# Side-chain swaps in a nanobody against an anti-anti-sigma factor

The target is an anti-anti-sigma regulatory factor, a bacterial protein that antagonizes an anti-sigma factor.

Target sequence: MTKIAYPRVLVETIHGVTIANFADTEILNEEVIGEIDEQLQELIGGLGQADLLLNFREVRLMSSTMLAVLLKFARRVSAAQGRLKLCCIAPDLAQVFKITRFDRIFEIYDEESKALDSF

Starting nanobody: EVQLVESGGGLVQPGGSLRLSCAASGFNIYNYIMSWVRQAPGKGLEWVSYIFILVGYINYADSVKGRFTISRDNSKNTLYLQMNSLRAEDTASYYCARLNVPLGRFDVWGQGTLVTVSS

The two are predicted to dock like this:
């Protein structure tokens, strides 16, 4: 059982899909990123095999350390034989995924409803 | 004070090999997405390879896959590009670059090192 001091990953379930909404606008600080990583790992640890959607609606900026967290999470979801999709990535942030070729690793949707329908 | 310095370019015959080096100072390459980018005379920039050491992620452009190998020496804070089976179309200035993830663009470039593949 893990004590949660501040929820940075707001979780909801819609039609059997677990949606993780990032609460922070700028995911740059190492402490913030560490808490997000911990909360994502607890989430998948508790769920196991799951259909997961990460919603970036509130996010405007993130660091390379946060991209590392996303890859780590994706690998763990895959190892648990789940499915991971991303949505609502702002245009400036989407350019980062394109440059890094992370758009070839992640299945990304413009809107949450479209992502949900794709499961 | 943040710098990237490339070296190792030169004239080489088709089928030959060269190893480029990129020495970084003012930051730790371990924490960043690093890339090799090239520009042939009179042409635009072409992405060649990138590496994200923190997560062990490496990718290559199709045009160089199987012939070029990106690597690093973390103790020397240095990135390498081993180029084998060189062709005339590989003639270009080769740049090492650091991706600024929050900005979605490369923010530190070296001066470039010229590779000429000619008989």
């Amino acid at each position: 059982m893990t004590k949660i001091a501040y929820p940075r990953v707001l979780v909801e379930t819609i039609h059997g899909v677990t949606i993780a909404n990032f609460a922070d606008t700028e995911i740059l600080n190492e402490e913030v990123i560490g808490e997000i990583d911990e909360q994502l790992q607890e989430l998948i640890g508790g769920l196991g095999q799951a259909d997961l959607l990460l919603n970036f609606r509130e996010v405007r900026l993130m660091s390379s350390t946060m991209l590392a967290v996303l890859l780590k999470f994706a690998r763990r979801v895959s190892a648990a034989q789940g499915r991971l999709k991303l949505c609502c990535i702002a245009p400036d942030l989407a350019q980062v995924f394109k440059i890094t070729r992370f758009d070839r690793i992640f299945e990304i949707y413009d809107e949450e409803s479209k992502a949900l329908d794709s499961f | 004070e943040v710098q990237l310095v490339e070296s190792g370019g030169g004239l080489v015959q088709p089928g030959g090999s060269l190893r480029l080096s990129c020495a970084a100072s003012g930051f730790n390459i371990y924490n960043y997405i690093m890339s090799w980018v090239r520009q042939a005379p009179g042409k635009g920039l072409e992405w060649v390879s990138y590496i994200f050491i923190l997560v062990g992620y490496i990718n290559y452009a199709d045009s160089v896959k199987g012939r070029f190998t990106i690597s690093r020496d973390n103790s020397k804070n240095t990135l390498y590009l081993q180029m084998n089976s060189l062709r005339a179309e590989d003639t270009a200035s080769y740049y090492c670059a650091r991706l600024n993830v929050p900005l979605g663009r490369f923010d530190v470039w070296g001066q470039g090192t010229l590779v000429t593949v000619s008989s």

The target's site is largely helical. One stretch runs from Ser64 past Ala68 and Leu71 to Arg75, and another holds Gln95, Val96, Ile99, Thr100, Phe102 and Ile105. Loops add Leu28, Ser63 and Arg101. Residues are numbered sequentially along each chain, not by an antibody scheme.

All structures and binding effects here are computed predictions, not laboratory measurements. Each mutant is built on and compared with the working design, the best so far, and every swap is in the nanobody.

## Val55 to Ile

Problem: What does Val55 to Ile do in CDR2?

Solution: It is predicted to impair binding. Val55 rests against target Ala68 and Leu71, with a backbone hydrogen bond to Arg75. The mutant cannot be placed reliably, so no contacts explain the loss, and the swap is dropped.

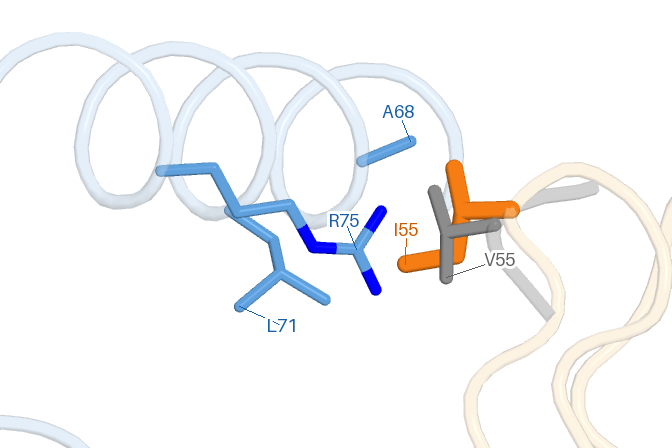
Val55 to Ile near target Ala68, Leu71 and Arg75, with the old side chain gray, the new one orange and target residues blue. Here and below, any dashes link polar atoms that lie close in one sampled model; the description keeps to bonds found in a majority of the models.

## Leu54 to Arg and Tyr57 to Lys

Problem: How do Leu54 to Arg and Tyr57 to Lys fare in CDR2?

Solution: The pair is expected to hurt and is discarded. Leu54 touches target Ala68, and Tyr57 meets target Phe102 and Ile105. The mutant's position is uncertain. Charges may suit these nonpolar partners poorly, but neither swap can be singled out.

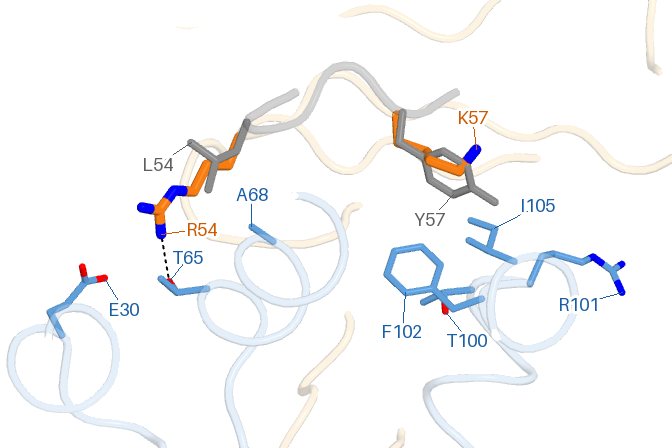
Leu54 to Arg and Tyr57 to Lys, with target Ala68, Phe102 and Ile105.

## Tyr30 to Arg and Gly104 to Val

Problem: What follows from Tyr30 to Arg in CDR1 with Gly104 to Val in CDR3?

Solution: The combination is predicted to be neutral and is not kept. Neither residue at position 30 holds a steady contact. Valine settles against target Gln95, Val96 and Ile99, which glycine only grazes, but nanobody Tyr50 loses its contact with target Arg101.

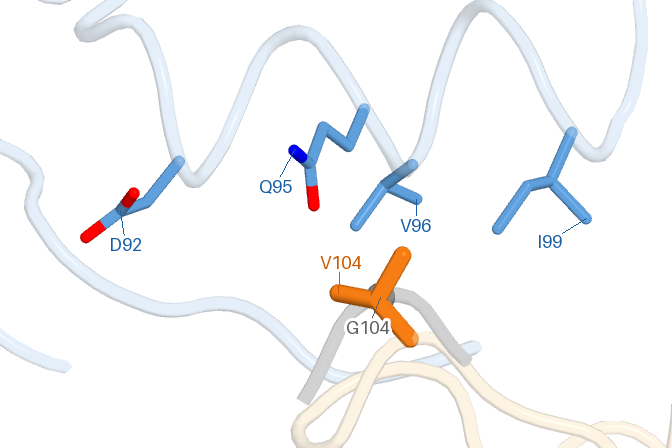
Gly104 to Val beside target Gln95, Val96 and Ile99.

## Phe106 to Tyr

Problem: Does Phe106 to Tyr matter in CDR3?

Solution: The modelled interface improves, and Tyr106 enters the working design. Either ring lies against target Ile99, and nanobody Tyr50 no longer touches target Arg101. The added hydroxyl has no evident partner on the target, so the contacts leave the gain unexplained.

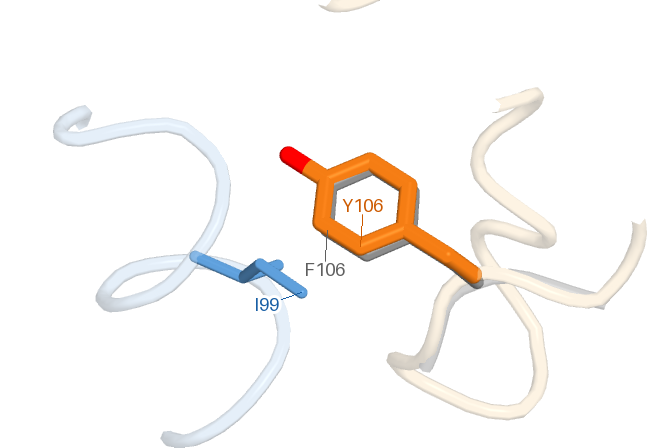
Phe106 to Tyr beside target Ile99.

## Phe52 to Met and Val55 to Ile

Problem: What happens when CDR2 takes Phe52 to Met and Val55 to Ile together?

Solution: The pair is predicted to improve binding, and both are kept. Like phenylalanine, Met52 touches target Leu67 and Ala68, but it trades Ser64 for Phe102. Ile55 reaches target Leu71 as well as Ala68, the valine's only partner in this design. Nanobody Ile33 also meets target Ser64. Since Ile55 alone is predicted to hurt the starting design, its value seems to depend on its surroundings, perhaps on the flexible methionine.

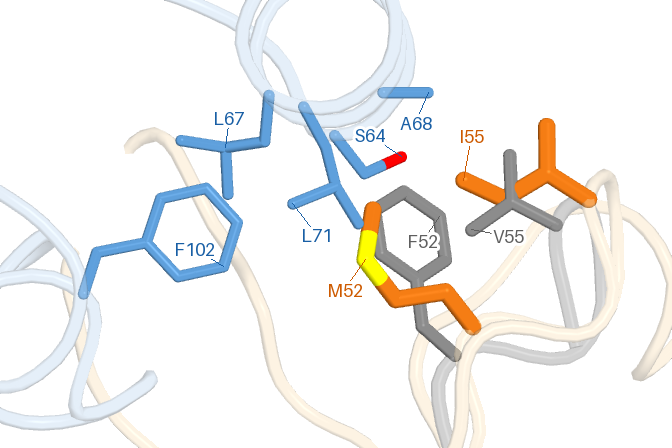
Phe52 to Met and Val55 to Ile, with target Ser64, Leu67, Ala68, Leu71 and Phe102.

## Tyr50 to Thr

Problem: What is the effect of Tyr50 to Thr in CDR2?

Solution: It is predicted to be deleterious, so Tyr50 stays. Tyrosine leans on target Thr100 and hydrogen-bonds to its backbone, whereas threonine, probably too short, merely brushes target Ile99. Nanobody Tyr57 takes over that bond and Ile55 gains a backbone bond to target Arg75, but nanobody Pro102 loses target Ser63.

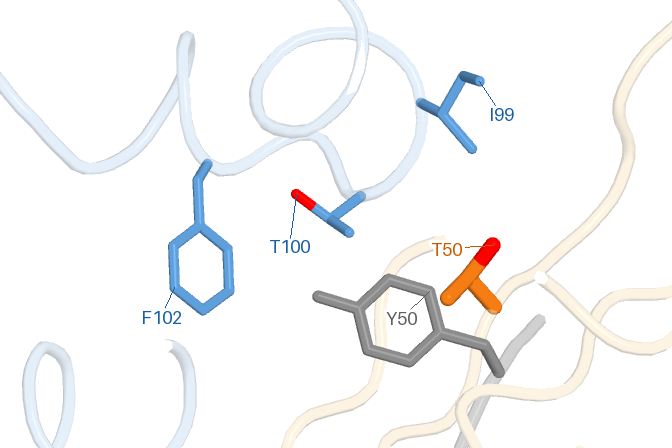
Tyr50 to Thr near target Ile99 and Thr100.

## Tyr57 to His

Problem: How does Tyr57 to His change the CDR2 side of the interface?

Solution: The modelled interface deteriorates, and the swap is dropped. Tyrosine spans target Leu71 and Ile105, while histidine keeps only Leu71. The smaller, more polar ring probably covers this greasy patch less well.

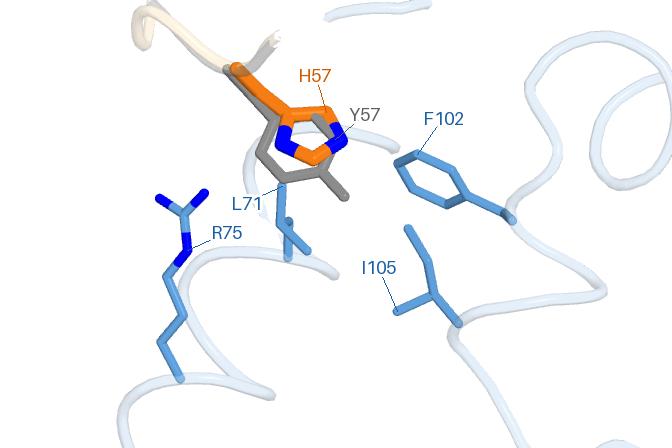
Tyr57 to His near target Leu71 and Ile105.

## Val101 to Tyr

Problem: What comes of Val101 to Tyr in CDR3?

Solution: It is expected to hurt badly and is rejected. Valine nestles against target Ser63, Ser64 and Leu67. The mutant has no dependable binding position, plausibly because a large ring cannot fit where the target's helix begins.

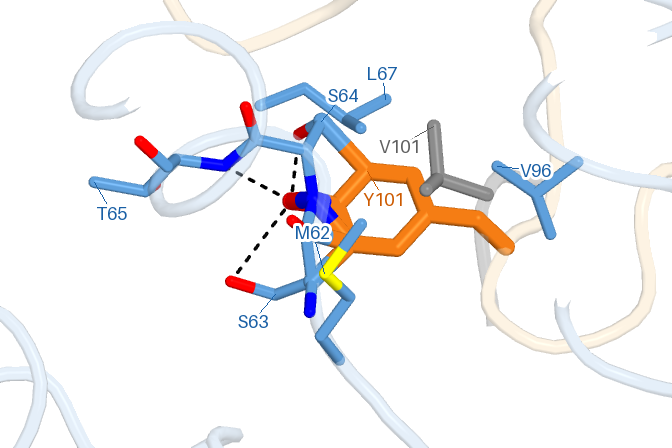
Val101 to Tyr among target Ser63, Ser64 and Leu67.

## Gly104 to Ala

Problem: What does Gly104 to Ala do in CDR3?

Solution: This swap is predicted to be beneficial and joins the working design. Alanine makes firm contact with target Gln95 and Val96, which glycine hardly reaches. Its methyl group likely fills a small gap and may also steady the loop.

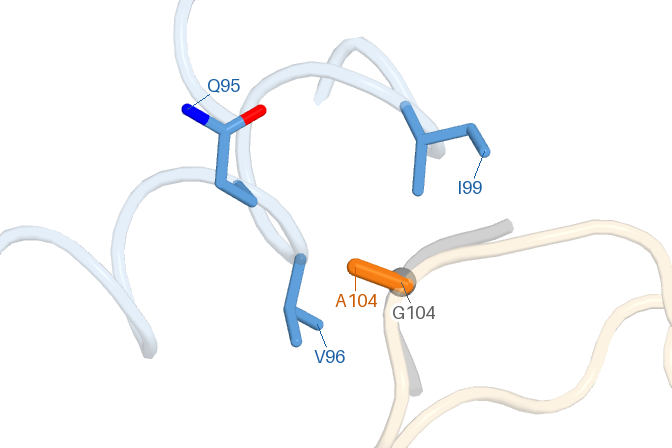
Gly104 to Ala beside target Gln95, Val96 and Ile99.

## Ile33 to Val and Tyr50 to Arg

Problem: How does Ile33 to Val in CDR1 combine with Tyr50 to Arg?

Solution: Predicted binding is about the same, and neither is adopted. The shorter Val33 nearly loses target Ser64. Arg50 preserves tyrosine's contact and backbone bond with target Thr100 and also bonds to the backbone of Ile99, but it sits near the like-charged Arg101. Nanobody Leu54 and Ile55 gain contacts along the target helix, so gains and costs may cancel.

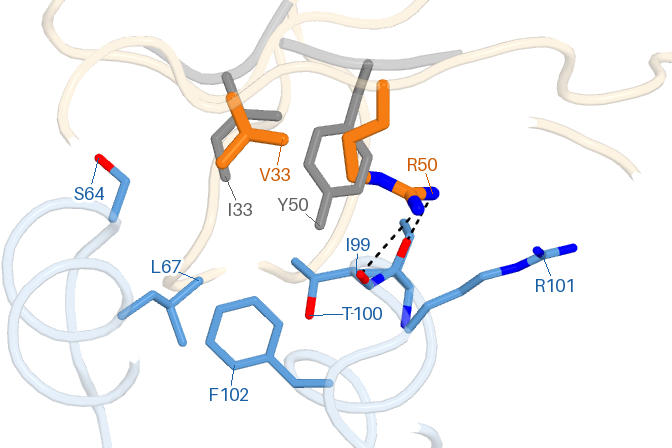
Ile33 to Val and Tyr50 to Arg, with target Ser64, Ile99, Thr100 and Arg101.

## Pro102 to Ile

Problem: How does CDR3 respond to Pro102 to Ile?

Solution: The swap is predicted to impair binding, so proline remains. Proline touches target Leu28 and Ser63, and isoleucine retains only Leu28. The compact, rigid ring may shape the loop to fit both.

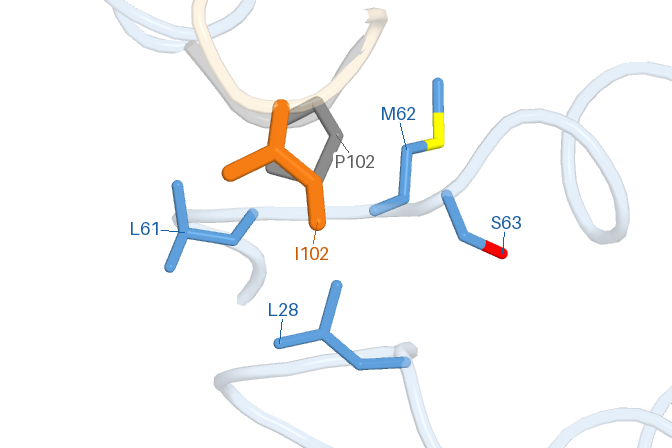
Pro102 to Ile near target Leu28 and Ser63.

## Ala104 to Ser

Problem: What difference does Ala104 to Ser make?

Solution: It is expected to hurt, and alanine stays. Serine keeps target Gln95 and forms a hydrogen bond to the backbone of Asp92, but lets go of Val96. The bond apparently does not repay the lost nonpolar contact and the cost of taking a hydroxyl out of water.

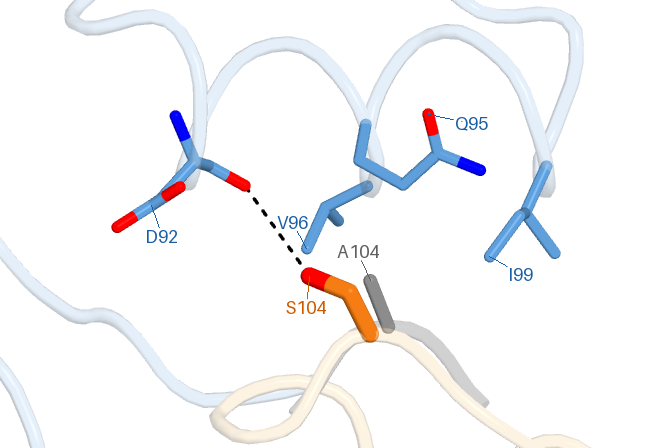
Ala104 to Ser with target Asp92, Gln95 and Val96.

## Gly56 to Asp

Problem: What is the result of Gly56 to Asp in CDR2?

Solution: The modelled interface improves, and Asp56 is carried forward. Glycine has no lasting contact, while Asp56 forms a backbone hydrogen bond with target Arg75, whose positive charge may also suit it. Nanobody Ile53 now meets target Ser64, and Leu54 meets target Thr65 and Ala68, suggesting that the whole loop seats better.

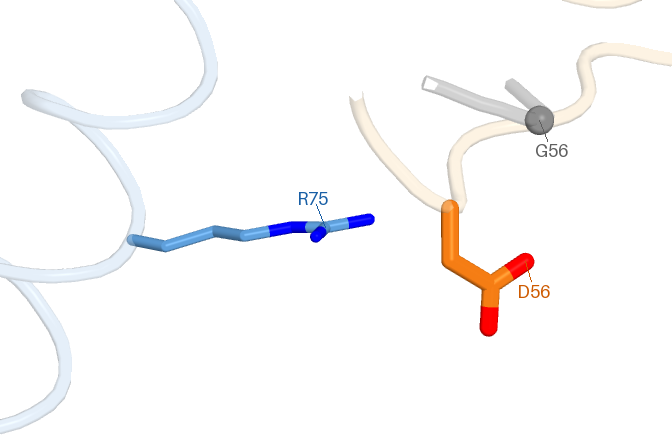
Gly56 to Asp beside target Arg75.

## Arg105 to Trp

Problem: Does Arg105 to Trp matter in CDR3?

Solution: It is predicted to be strongly deleterious and is discarded. Both residues only skim target Ile99. The losses appear in CDR2, where Met52, Ile53 and Leu54 part from target Leu71, Ser64 and Ala68, respectively. The bulky ring may shift how the nanobody sits.

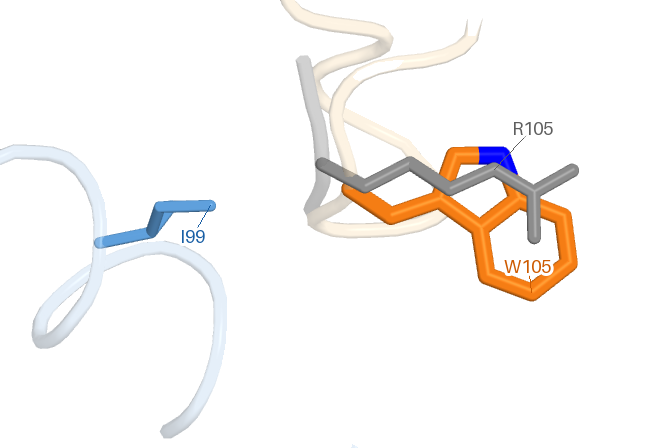
Arg105 to Trp near target Ile99.

## Leu54 to Val and Leu99 to Ile

Problem: What do Leu54 to Val in CDR2 and Leu99 to Ile in CDR3 do together?

Solution: The modelled interface deteriorates sharply, and both are dropped. The shorter Val54 gives up target Thr65 and Ala68, while either residue at nanobody position 99 touches target Ile99. Nanobody Ile53 loses target Ser64, and Asp56 loses its bond to target Arg75. This points toward CDR2, though the swaps are not tested separately.

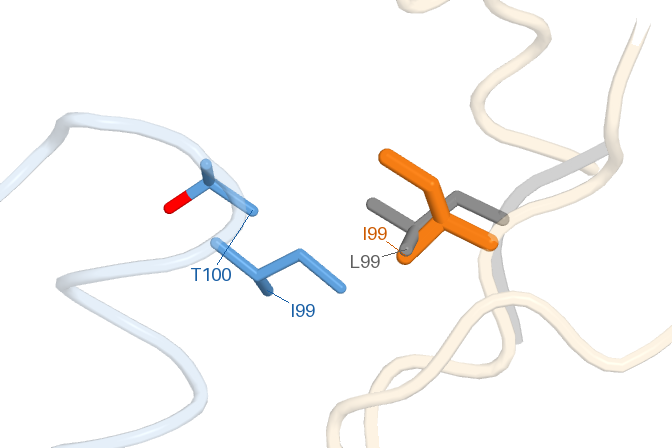
Leu99 to Ile beside target Ile99 and Thr100.

## Ile53 to Gln

Problem: How does Ile53 to Gln fare in CDR2?

Solution: It is expected to hurt and is not kept. Isoleucine lies against target Ser64 and Thr65, but glutamine finds no stable partner. Nanobody Met52 also loses target Leu71, and the bond from Asp56 to target Arg75 disappears. Even beside polar residues, a nonpolar side chain seems to anchor the loop better.

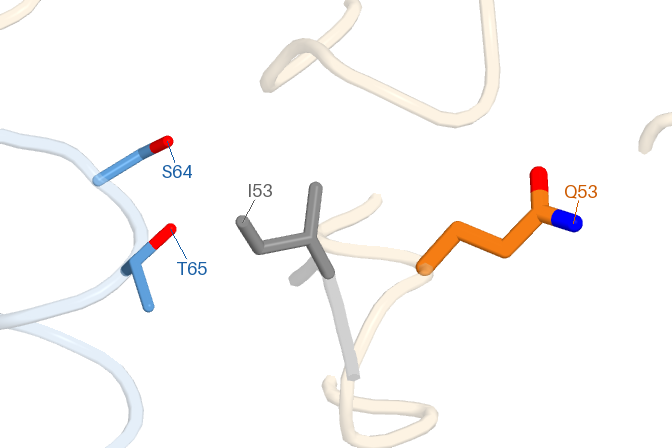
Ile53 to Gln near target Ser64 and Thr65.

## Met52 to Phe and Ala104 to Val

Problem: What follows from Met52 to Phe with Ala104 to Val?

Solution: The pair is predicted to impair binding severely and is rejected. Position 52 moves from target Leu71 and Phe102 to Ser64, Leu67 and Ala68. Val104 adds target Ile99 to alanine's contacts, and nanobody Tyr57 gains target Phe102. However, nanobody Ile33 and Ile53 lose target Ser64, and Asp56 loses target Arg75. The ring may displace its neighbors, but valine's share is unknown.

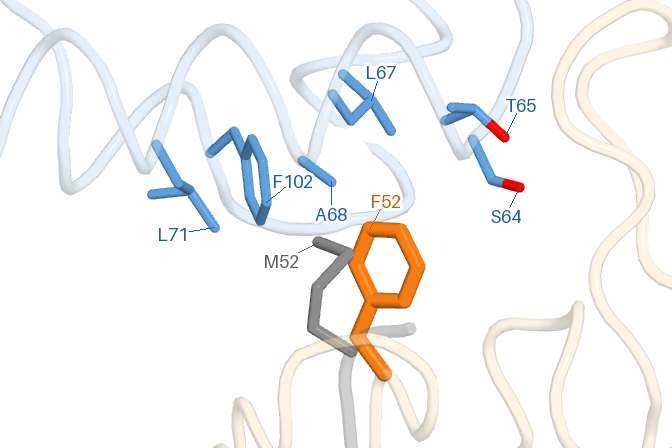
Met52 to Phe with target Ser64, Leu67, Ala68, Leu71 and Phe102.

## Pro102 to Trp

Problem: What does Pro102 to Trp do in CDR3?

Solution: It is expected to hurt greatly, so proline stays. Proline's fit against target Leu28 and Ser63 gives way to a complex that cannot be modelled with confidence. As with isoleucine, the loop may miss proline's constraint, and the extra bulk could worsen matters.

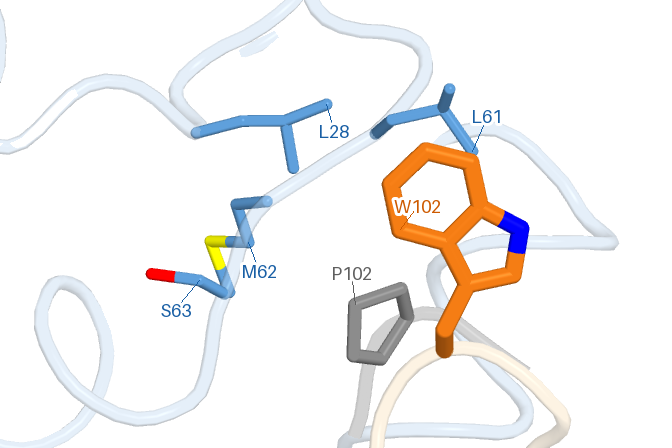
Pro102 to Trp near target Leu28 and Ser63.

## Ile55 to Val

Problem: What happens with Ile55 to Val in the working design?

Solution: The reversal is predicted to be deleterious, and Ile55 remains. Valine keeps target Ala68 but loses Leu71. Nanobody Ile53, Asp56 and Tyr106 also lose target Ser64, Arg75 and Ile99, respectively. Isoleucine's extra reach appears useful in this remodelled loop, unlike in the starting one.

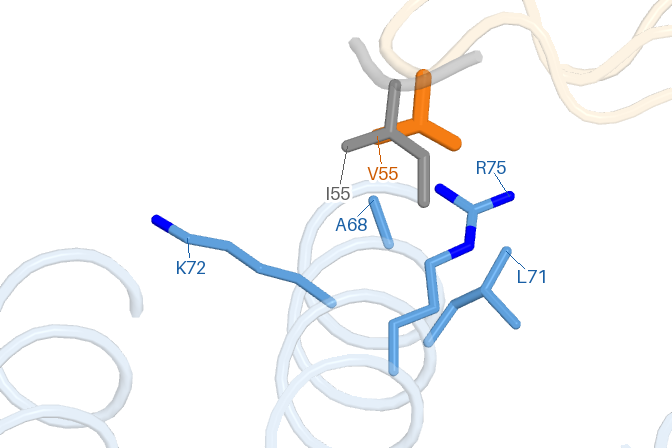
Ile55 to Val near target Ala68, Leu71 and Arg75.

## What this target wants from a binder

The best design carries Phe52 to Met, Val55 to Ile, Gly56 to Asp, Gly104 to Ala and Phe106 to Tyr. It is predicted to bind far better than the starting nanobody, with a confidently modelled interface.

Final nanobody: EVQLVESGGGLVQPGGSLRLSCAASGFNIYNYIMSWVRQAPGKGLEWVSYIMILIDYINYADSVKGRFTISRDNSKNTLYLQMNSLRAEDTASYYCARLNVPLARYDVWGQGTLVTVSS

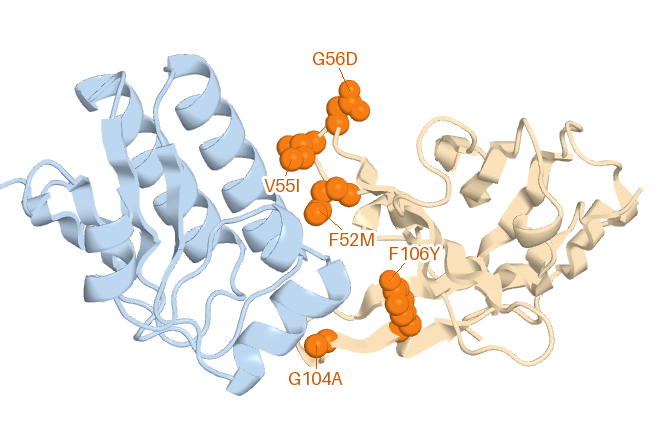
The final complex, with the target pale blue, the nanobody pale orange and side chains that differ from the start as orange spheres.

The predictions favor a mostly nonpolar CDR2 along the target helix. Nanobody Met52, Ile53, Leu54, Ile55 and Tyr57 together cover target Ser64, Thr65, Ala68, Leu71, Phe102 and Ile105. Flanking them, the favored residues are Asp56, bonded to target Arg75, and a side chain at position 50 long enough to hydrogen-bond to the backbone of target Thr100.

In CDR3, the predictions favor compact residues: Val101 by target Ser63 and Leu67, Pro102 by target Leu28, and Ala104 by target Gln95 and Val96. Nanobody Leu99 and Tyr106 cover target Ile99.

They disfavor large rings at nanobody positions 101, 102 and 105, and the polar replacements tried at 53, 57 and 104. An added contact or hydrogen bond does not guarantee better predicted binding, and a swap is best judged together with its neighbors.